# Mutations in a nanobody designed against a phosphoribosyltransferase domain-containing protein

The target is a phosphoribosyltransferase domain-containing protein: MEKHFLDEETLIQDAFRLGVKILESGFRPTFIVGLWRGGSSVGIYVQECLQTLGVKTDHISLRTSYKGQPAYQSMVNNPEDIRVHGTQYLVENLNADDGLLIVDDVFSSGQNISAVLQRLKKHLKCNLPTDIRIATLYQKPSMNQTDFGPDYYLHETDDWLVFPYELTGLSIEEIAQHKPHVSPLLVHDLVETAPEA

Starting nanobody, numbered sequentially along the chain: DVQLVESGGGLVQPGGSLRLSCAASESVFRPLQLAWYRQGPGEQRELVAVIPFFGITTYADSVKGRFTISRDNAKNMVYLLMSNLRPEDTAVYYCNRAPGDPWGQGTQVTVSS

Here is the predicted structure of the unmutated complex.
Amino acid sequence: MEKHFLDEETLIQDAFRLGVKILESGFRPTFIVGLWRGGSSVGIYVQECLQTLGVKTDHISLRTSYKGQPAYQSMVNNPEDIRVHGTQYLVENLNADDGLLIVDDVFSSGQNISAVLQRLKKHLKCNLPTDIRIATLYQKPSMNQTDFGPDYYLHETDDWLVFPYELTGLSIEEIAQHKPHVSPLLVHDLVETAPEA
Amino acid sequence: DVQLVESGGGLVQPGGSLRLSCAASESVFRPLQLAWYRQGPGEQRELVAVIPFFGITTYADSVKGRFTISRDNAKNMVYLLMSNLRPEDTAVYYCNRAPGDPWGQGTQVTVSS
């Protein structure tokens, strides 16, 4: 499985293209949920695009965590082991007539989104928005463990994607080769008792 | 752009059955939920059935017990099985994610002797 390194400028342009695709579909969301990490980043650009084109939204970032401490969400096989954090604002502010847009960078197994939707259904009940849609830049259909996928997407891939904001899991050599503006920053010698700026 | 295409309509006698199909133009398009709507002659478009990923299917009161919405993930299809059809079920049937999305051509169901 070869890694595909995404550059920041391409990611930003694609996030704006995703926003345009949503607008052109006729969907007018009232609320955006960005899934930490990449969905928060992509969600900012999507929201900026939509606001510039006349669609105002409220927003929040949510995150998930896993029992048993797996390294990545893609390693979780059971959505019941996924905790969803930060939903209180949604519980207090969403109604059935809202249009909810859930944003992530890639749709892979779909387990994190499934957990978010299950949590919202449980807590919102009859107030759950009747129009909920999912937008991602990429999807990996072969990895999908759910009965649904993104309503909006730009690309399909089976590659290991490395997003511009990702360093975890990369070797020093990979960072030097593919992120040369970052590599010099990482040689900083940190003192454990007093990390300096 | 992804399009939803309705099919399976036709002429049927009262008491008969039909199965409507909803297909996406792209095989990877799997919306979180889909719904069937219908519009009879001179009437407003009305919701008939909803198949959400989470929760239970829902139906308009006028079709409960007679219509069944279902999803076949292997074929990426959503169906509406209509049983015990009545003349008042005569309409153009549409599938859509939500009313804000563009409507397809629909499929005509005519219940007449």
């Amino acid at each position: 499985m070869e890694k595909h390194f995404l550059d920041e400028e391409t990611l930003i342009q694609d996030a704006f293209r995703l926003g345009v695709k949503i607008l052109e579909s006729g969907f007018r969301p009232t609320f955006i949920v960005g899934l930490w990490r990449g969905g928060s980043s992509v969600g900012i650009y999507v929201q900026e695009c939509l606001q510039t084109l006349g669609v105002k939204t409220d927003h929040i970032s949510l995150r998930t965590s896993y029992k048993g401490q797996p390294a990545y969400q893609s390693m979780v096989n059971n959505p019941e082991d996924i905790r969803v954090h930060g939903t209180q604002y949604l519980v207090e502010n969403l109604n059935a007539d809202d249009g909810l847009l859930i944003v992530d960078d890639v749709f892979s197994s779909g387990q994190n989104i499934s957990a978010v939707l299950q949590r919202l259904k449980k807590h919102l009940k009859c107030n759950l928005p009747t129009d909920i849609r999912i937008a991602t830049l990429y999807q990996k259909p072969s990895m999908n463990q759910t009965d649904f996928g993104p309503d909006y997407y730009l690309h399909e891939t089976d590659d290991w994607l490395v997003f511009p904001y990702e360093l975890t899991g990369l070797s020093i050599e990979e960072i030097a080769q593919h992120k040369p503006h970052v590599s010099p920053l990482l040689v900083h010698d940190l003192v454990e008792t007093a990390p300096e700026a | 752009d992804v399009q939803l295409v309705e099919s399976g309509g036709g002429l049927v006698q009262p008491g008969g059955s039909l199965r409507l199909s909803c297909a996406a133009s792209e095989s990877v398009f799997r919306p979180l939920q889909l719904a069937w709507y219908r519009q009879g002659p001179g009437e407003q478009r009305e919701l008939v059935a909803v198949i959400p990923f989470f929760g239970i299917t829902t139906y308009a009161d006028s079709v409960k017990g007679r219509f069944t919405i279902s999803r076949d993930n292997a074929k990426n299809m959503v169906y509406l099985l209509m049983s015990n059809l009545r003349p008042e079920d005569t309409a153009v049937y549409y599938c859509n994610r939500a009313p804000g999305d563009p409507w397809g051509q629909g499929t005509q169901v005519t219940v007449s002797s």

All structures and outcomes here are computed, with each mutation judged by a structure prediction model's interface score rather than by experiment.

## Round 1: F to M at position 53 and R to P at position 97

This pair is far inferior to the starting design by the score. Originally, binder F53 in CDR2 rests against target F148, and binder R97 in CDR3 forms a salt bridge with target D151. The variant cannot be placed reliably. Proline removes a charge and constrains the backbone, but either mutation could be responsible, and neither is kept.

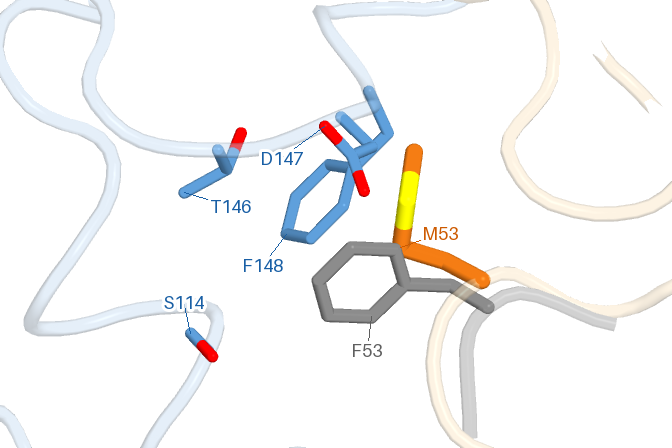
F to M at position 53, overlaid on the earlier pose, with the old side chain gray, the new one orange, and target S114, T146, D147 and F148 blue. Dashes in these pictures mark polar contacts in a single prediction; the text goes by what most predictions agree on, which may be fewer bonds.

## Round 2: P to F at position 52

This CDR2 mutation is expected to help, giving a new best design so far. Binder P52 has no consistent contact, whereas F52 lies against target T130. Binder F53 and I56 also gain contacts with target I132 and K121, respectively, while binder V28 leaves target Q139. A larger side chain and freer backbone may let the loop settle closer.

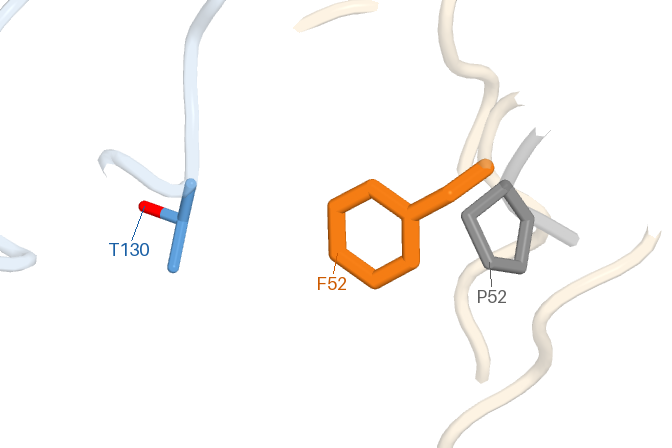
P to F at position 52, with target T130.

## Round 3: Q to N at position 33 and A to G at position 98

Together, these mutations are expected to hurt greatly and are dropped. Beforehand, binder Q33 in CDR1 hydrogen-bonds to the backbone of target T130, and binder A98 in CDR3 only grazes target D131 and R133. Both side chains become shorter, and no dependable pose emerges to show which change matters.

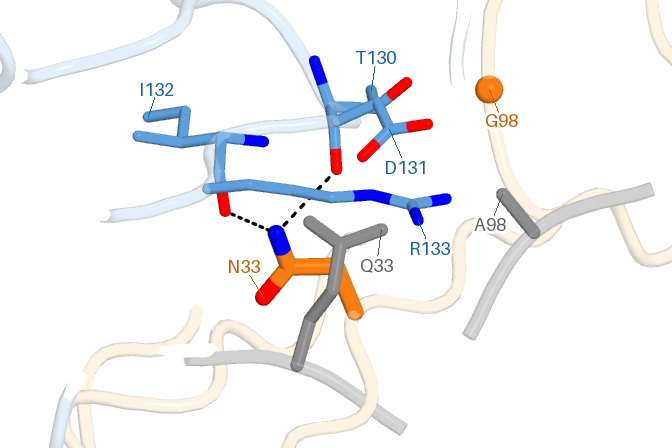
Q to N at position 33 and A to G at position 98, with target T130, D131, I132 and R133.

## Round 4: L to I at position 32

Isoleucine at this CDR1 position is inferior by the score, so leucine stays. Both occupy the hydrophobic patch of target L117, I132, I134 and F148. Although some contacts appear elsewhere, binder F53 loses target I132, and binder F54 loses target S114 and Q118. Branching nearer the backbone may fit the patch differently and disturb CDR2.

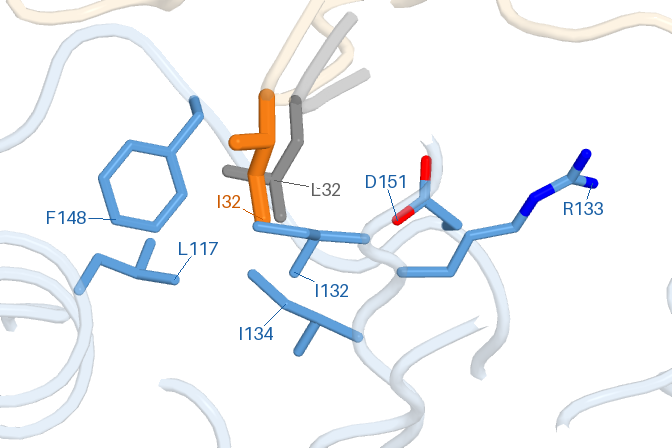
L to I at position 32, with target L117, I132, I134 and F148.

## Round 5: Q to N at position 33

On its own, this mutation is far inferior by the score and is discarded. Binder Q33 reaches the backbone of target T130, but with N33 the complex is uncertain. Asparagine offers the same amide one methylene shorter, suggesting that reach matters. This change could suffice to explain round 3.

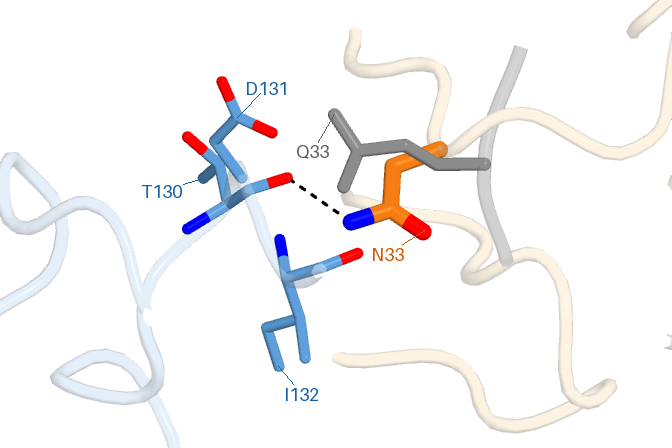
Q to N at position 33, with target T130, D131 and I132.

## Round 6: A to G at position 98 and G to T at position 100

This CDR3 pair is far superior by the score and joins F52 in the best design so far. Binder G100 only skims target S25 and G26, whereas T100 sits against G26 and hydrogen-bonds to its backbone. Binder G98, like the alanine, makes little contact.

The pose shifts: binder Q33 trades its hydrogen bond to target T130 for one to D131, and binder framework residue L47 meets target T130. Threonine's hydroxyl may anchor the loop while glycine lets it adjust, but their contributions are not separated.

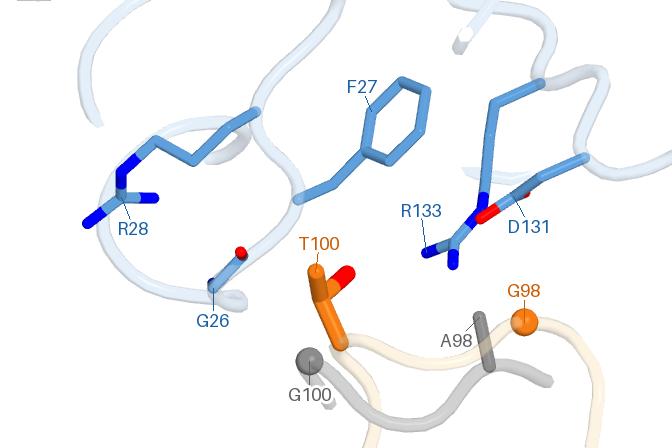
A to G at position 98 and G to T at position 100, with target G26, F27, R28, D131 and R133.

## Round 7: D to Q at position 101

Glutamine here in CDR3 is expected to hurt substantially and is not retained. Binder D101 forms a salt bridge with target R133, while neutral Q101 merely brushes target S25, G26 and F27. Binder L47 and V50 also lose target T130, suggesting that the charge pair steadies the wider interface.

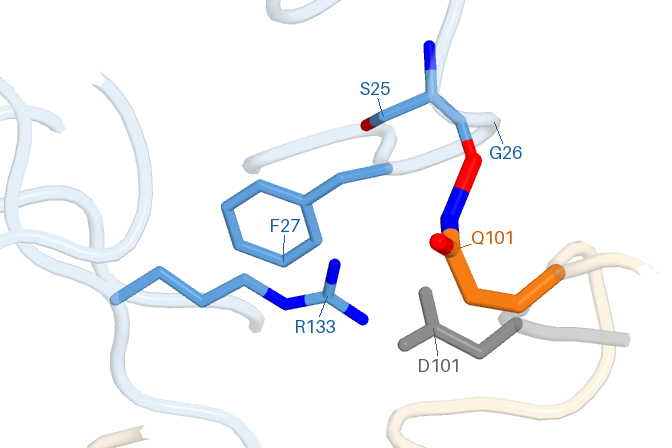
D to Q at position 101, with target S25, G26, F27 and R133.

## Round 8: R to K at position 30 and I to F at position 56

By the score, this variant is superior, and both mutations enter the best design so far. In CDR1, binder K30 preserves arginine's packing with target D147 and F148 and its backbone-to-backbone hydrogen bond with G149. In CDR2, binder I56 contacts only target K121, whereas F56 spans K121, K125 and L128. The ring plausibly suits the leucine and the lysines' hydrocarbon stems, although neither mutation is tested alone.

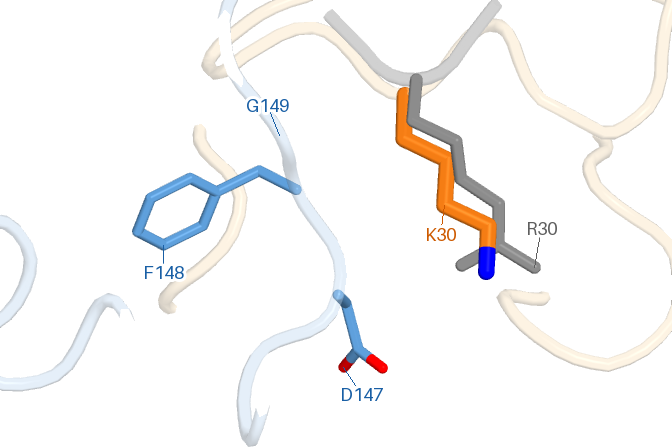
R to K at position 30, with target D147, F148 and G149.

## Round 9: F to W at position 53 and F to D at position 56

These CDR2 mutations are expected to hurt and are set aside. Binder W53 keeps phenylalanine's contacts with target L117 and F148 but loses S114. Binder D56 gains a salt bridge with target K121 while giving up K125 and L128. An exposed charge pair may not repay the lost packing, though the bulkier tryptophan could also contribute.

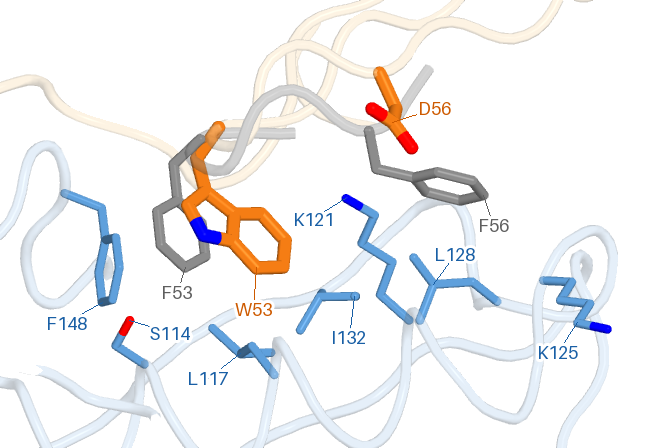
F to W at position 53 and F to D at position 56, with target S114, L117, K121, K125, L128 and F148.

## Round 10: L to F at position 32 and F to L at position 53

The exchange is far inferior by the score and is not kept. Binder L32 and F53 both contact target L117 and F148, but swapping them leaves no credible pose. The patch may need particular shapes as well as hydrophobicity.

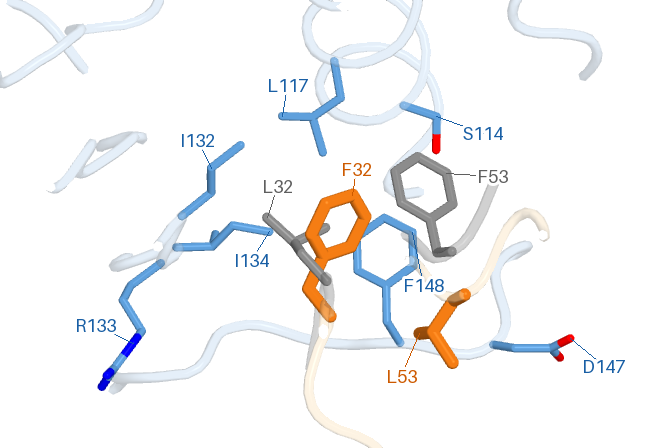
L to F at position 32 and F to L at position 53, with target S114, L117, I132, I134 and F148.

## Round 11: Q to N at position 33

In this newer background, asparagine is again expected to hurt severely, so glutamine remains. Binder Q33 now lies along target T130, D131 and I132, hydrogen-bonding to the I132 backbone. Binder N33 bonds to the target T130 backbone instead, and binder K30 loses target D147, F148 and G149. The shorter amide appears to find a partner at the expense of neighboring CDR1 contacts.

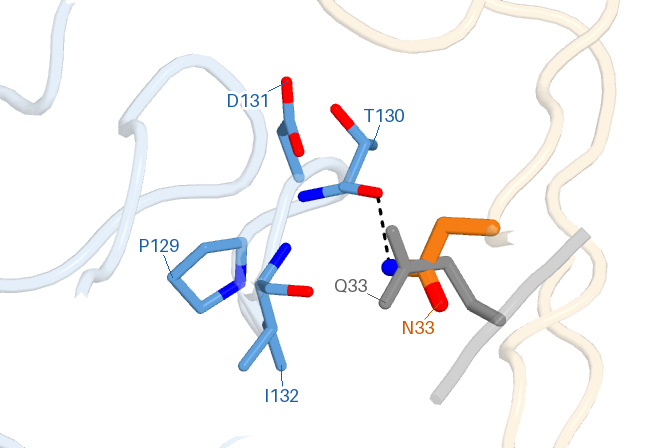
Q to N at position 33, with target P129, T130, D131 and I132.

## Round 12: D to L at position 101

The leucine variant is far inferior by the score and is dropped. The salt bridge to target R133 disappears, leaving binder L101 in marginal contact with target S25. Binder T100 also loses its hydrogen bond to target G26. Leucine branches like aspartate, which points to the missing charge as the likely cause.

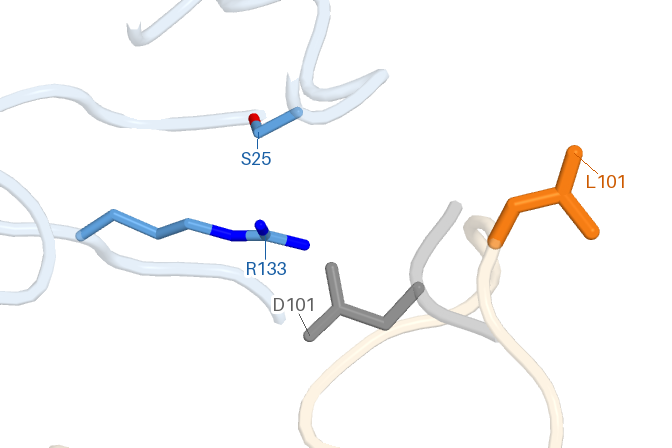
D to L at position 101, with target S25 and R133.

## Round 13: F to V at position 54 and D to F at position 101

This combination is expected to hurt and is not carried forward. In CDR2, binder V54 keeps target L117 and Q118 but exchanges K121 for S114 and F148. Binder F101 leans against target R133 in place of the salt bridge. A ring beside arginine may partly compensate, but the accompanying valine prevents a firm explanation for the milder loss than with Q101 or L101.

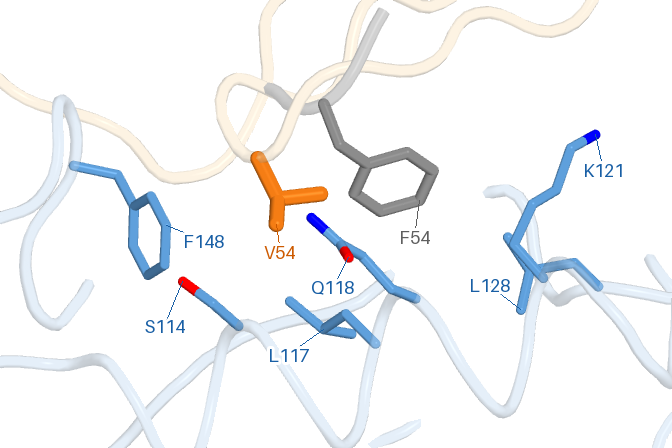
F to V at position 54, with target S114, L117, Q118, K121 and F148.

## Round 14: K to R at position 30 and T to N at position 100

By the score, the pair is inferior, and the best design so far stands. Binder R30 retains target F148 and the G149 backbone bond but loses D147. Binder N100 lacks threonine's hydrogen bond to target G26 and scarcely meets that loop. The missing bond is a plausible cause, though it is not isolated.

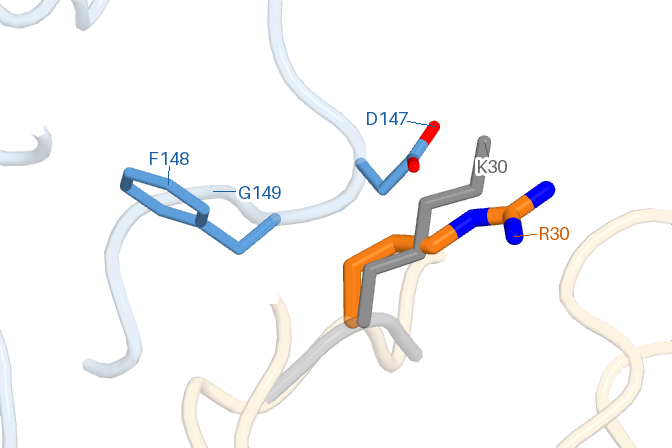
K to R at position 30, with target D147, F148 and G149.

## Round 15: F to M at position 56 and P to S at position 99

Combined, these mutations are expected to hurt, and neither stays. Binder M56 reaches target K121, K125 and L128, just as phenylalanine does. In CDR3, binder S99 largely gives up proline's contact with target D131. Both replacements are more flexible, which may carry a cost, but the contacts do not settle which matters.

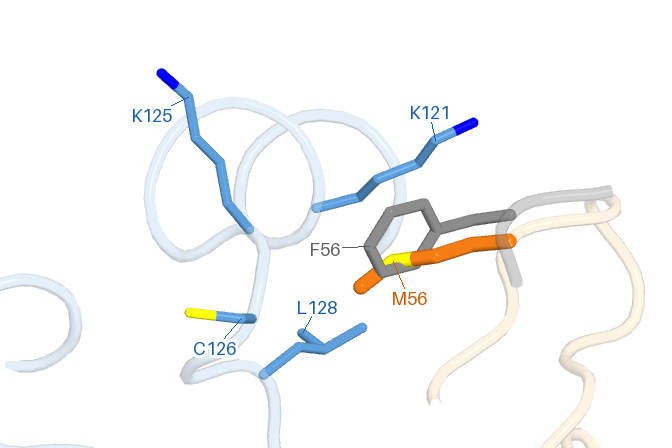
F to M at position 56, with target K121, K125, C126 and L128.

## Round 16: G to S at position 98 and D to Y at position 101

This CDR3 variant is far inferior by the score and is discarded. Binder G98 contributes little direct contact, while binder D101 pairs with target R133. The new placement is too uncertain to interpret. Losing the acid fits the earlier results at position 101, though serine may also alter the loop.

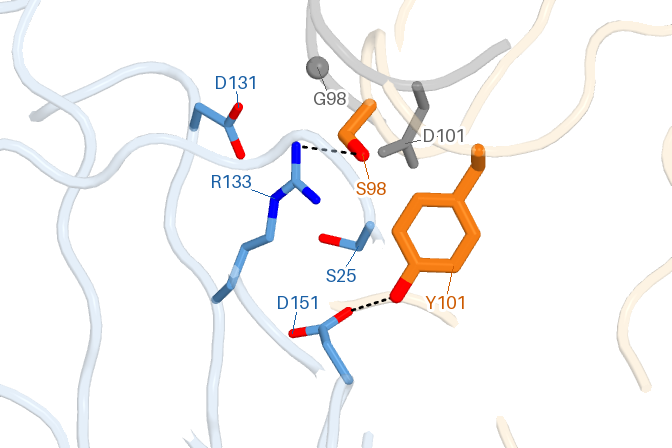
G to S at position 98 and D to Y at position 101, with target S25, D131, R133 and D151.

## Round 17: F to P at position 52 and R to F at position 97

The two mutations are jointly expected to hurt greatly and are not adopted. Beforehand, binder F52 contacts target L128, and binder R97 pairs with target D151 despite the nearby positive charge of target R133. No reliable complex is predicted afterward. Reversing round 2 and removing the salt bridge could each contribute.

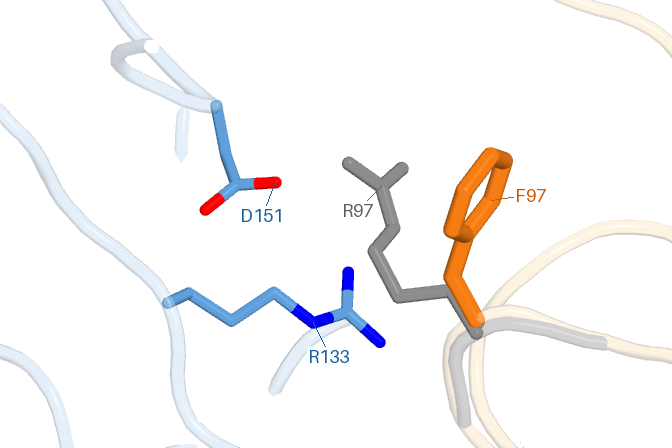
R to F at position 97, overlaid on the earlier pose, with target R133 and D151.

## Round 18: P to M at position 31 and F to S at position 56

This variant is far inferior by the score and is not kept. Binder position 31 in CDR1 has little contact with either side chain, but adjacent K30 loses target D147 and the G149 backbone bond. Binder S56 retains target K121 without reaching K125 or L128. Proline may help shape CDR1, and serine probably covers too little surface.

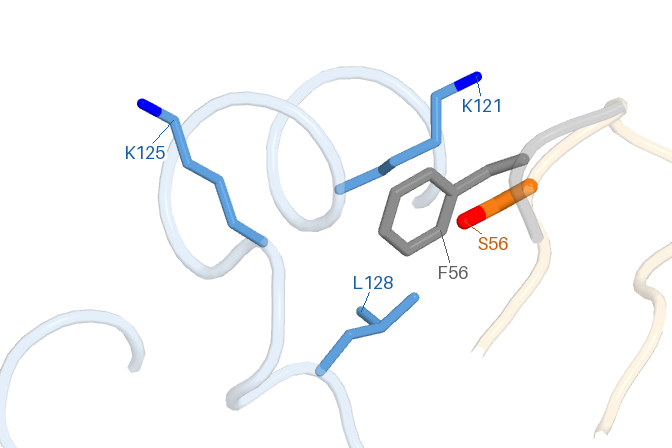
F to S at position 56, with target K121, K125 and L128.

## The best design and what the predictions favor

The best design overall comes from round 8 and is far superior to the start by the score. It carries R to K at position 30, P to F at position 52, I to F at position 56, A to G at position 98 and G to T at position 100, and its interface is predicted with confidence.

Final sequence: DVQLVESGGGLVQPGGSLRLSCAASESVFKPLQLAWYRQGPGEQRELVAVIFFFGFTTYADSVKGRFTISRDNAKNMVYLLMSNLRPEDTAVYYCNRGPTDPWGQGTQVTVSS

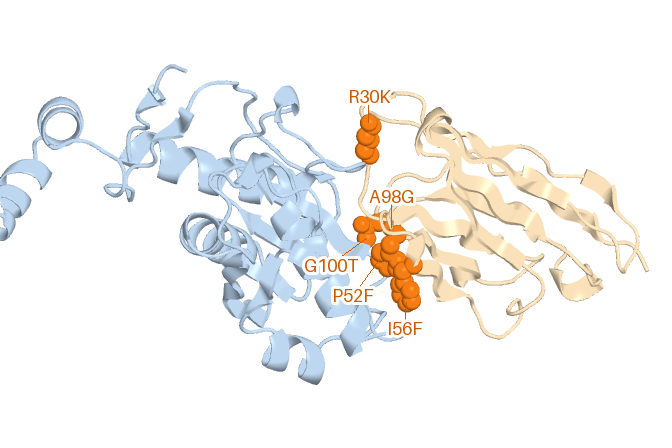
The final complex, with the target pale blue, the binder pale orange and side chains that differ from the start as orange spheres.

The predictions favor a hydrophobic center, with binder L32 against target L117, I132, I134 and F148. Beside it, phenylalanines at binder positions 52, 53, 54 and 56 cover the target's helix face from S114 to K121 and loop residues K125 and L128.

Around that center, they favor well-placed polar groups, most clearly binder Q33, long enough to reach the target I132 backbone, and acidic binder D101 opposite target R133. Support comes only from paired mutations for binder R97 opposite target D151, binder T100 against the target G26 backbone, and binder G98, K30, F53, F54 and F56.

The predictions disfavor shortening binder Q33, removing the charge at position 101 and placing isoleucine at position 32. Paired mutations also caution against small polar residues at position 56, losing the arginine at 97 and replacing the prolines at 31 and 99.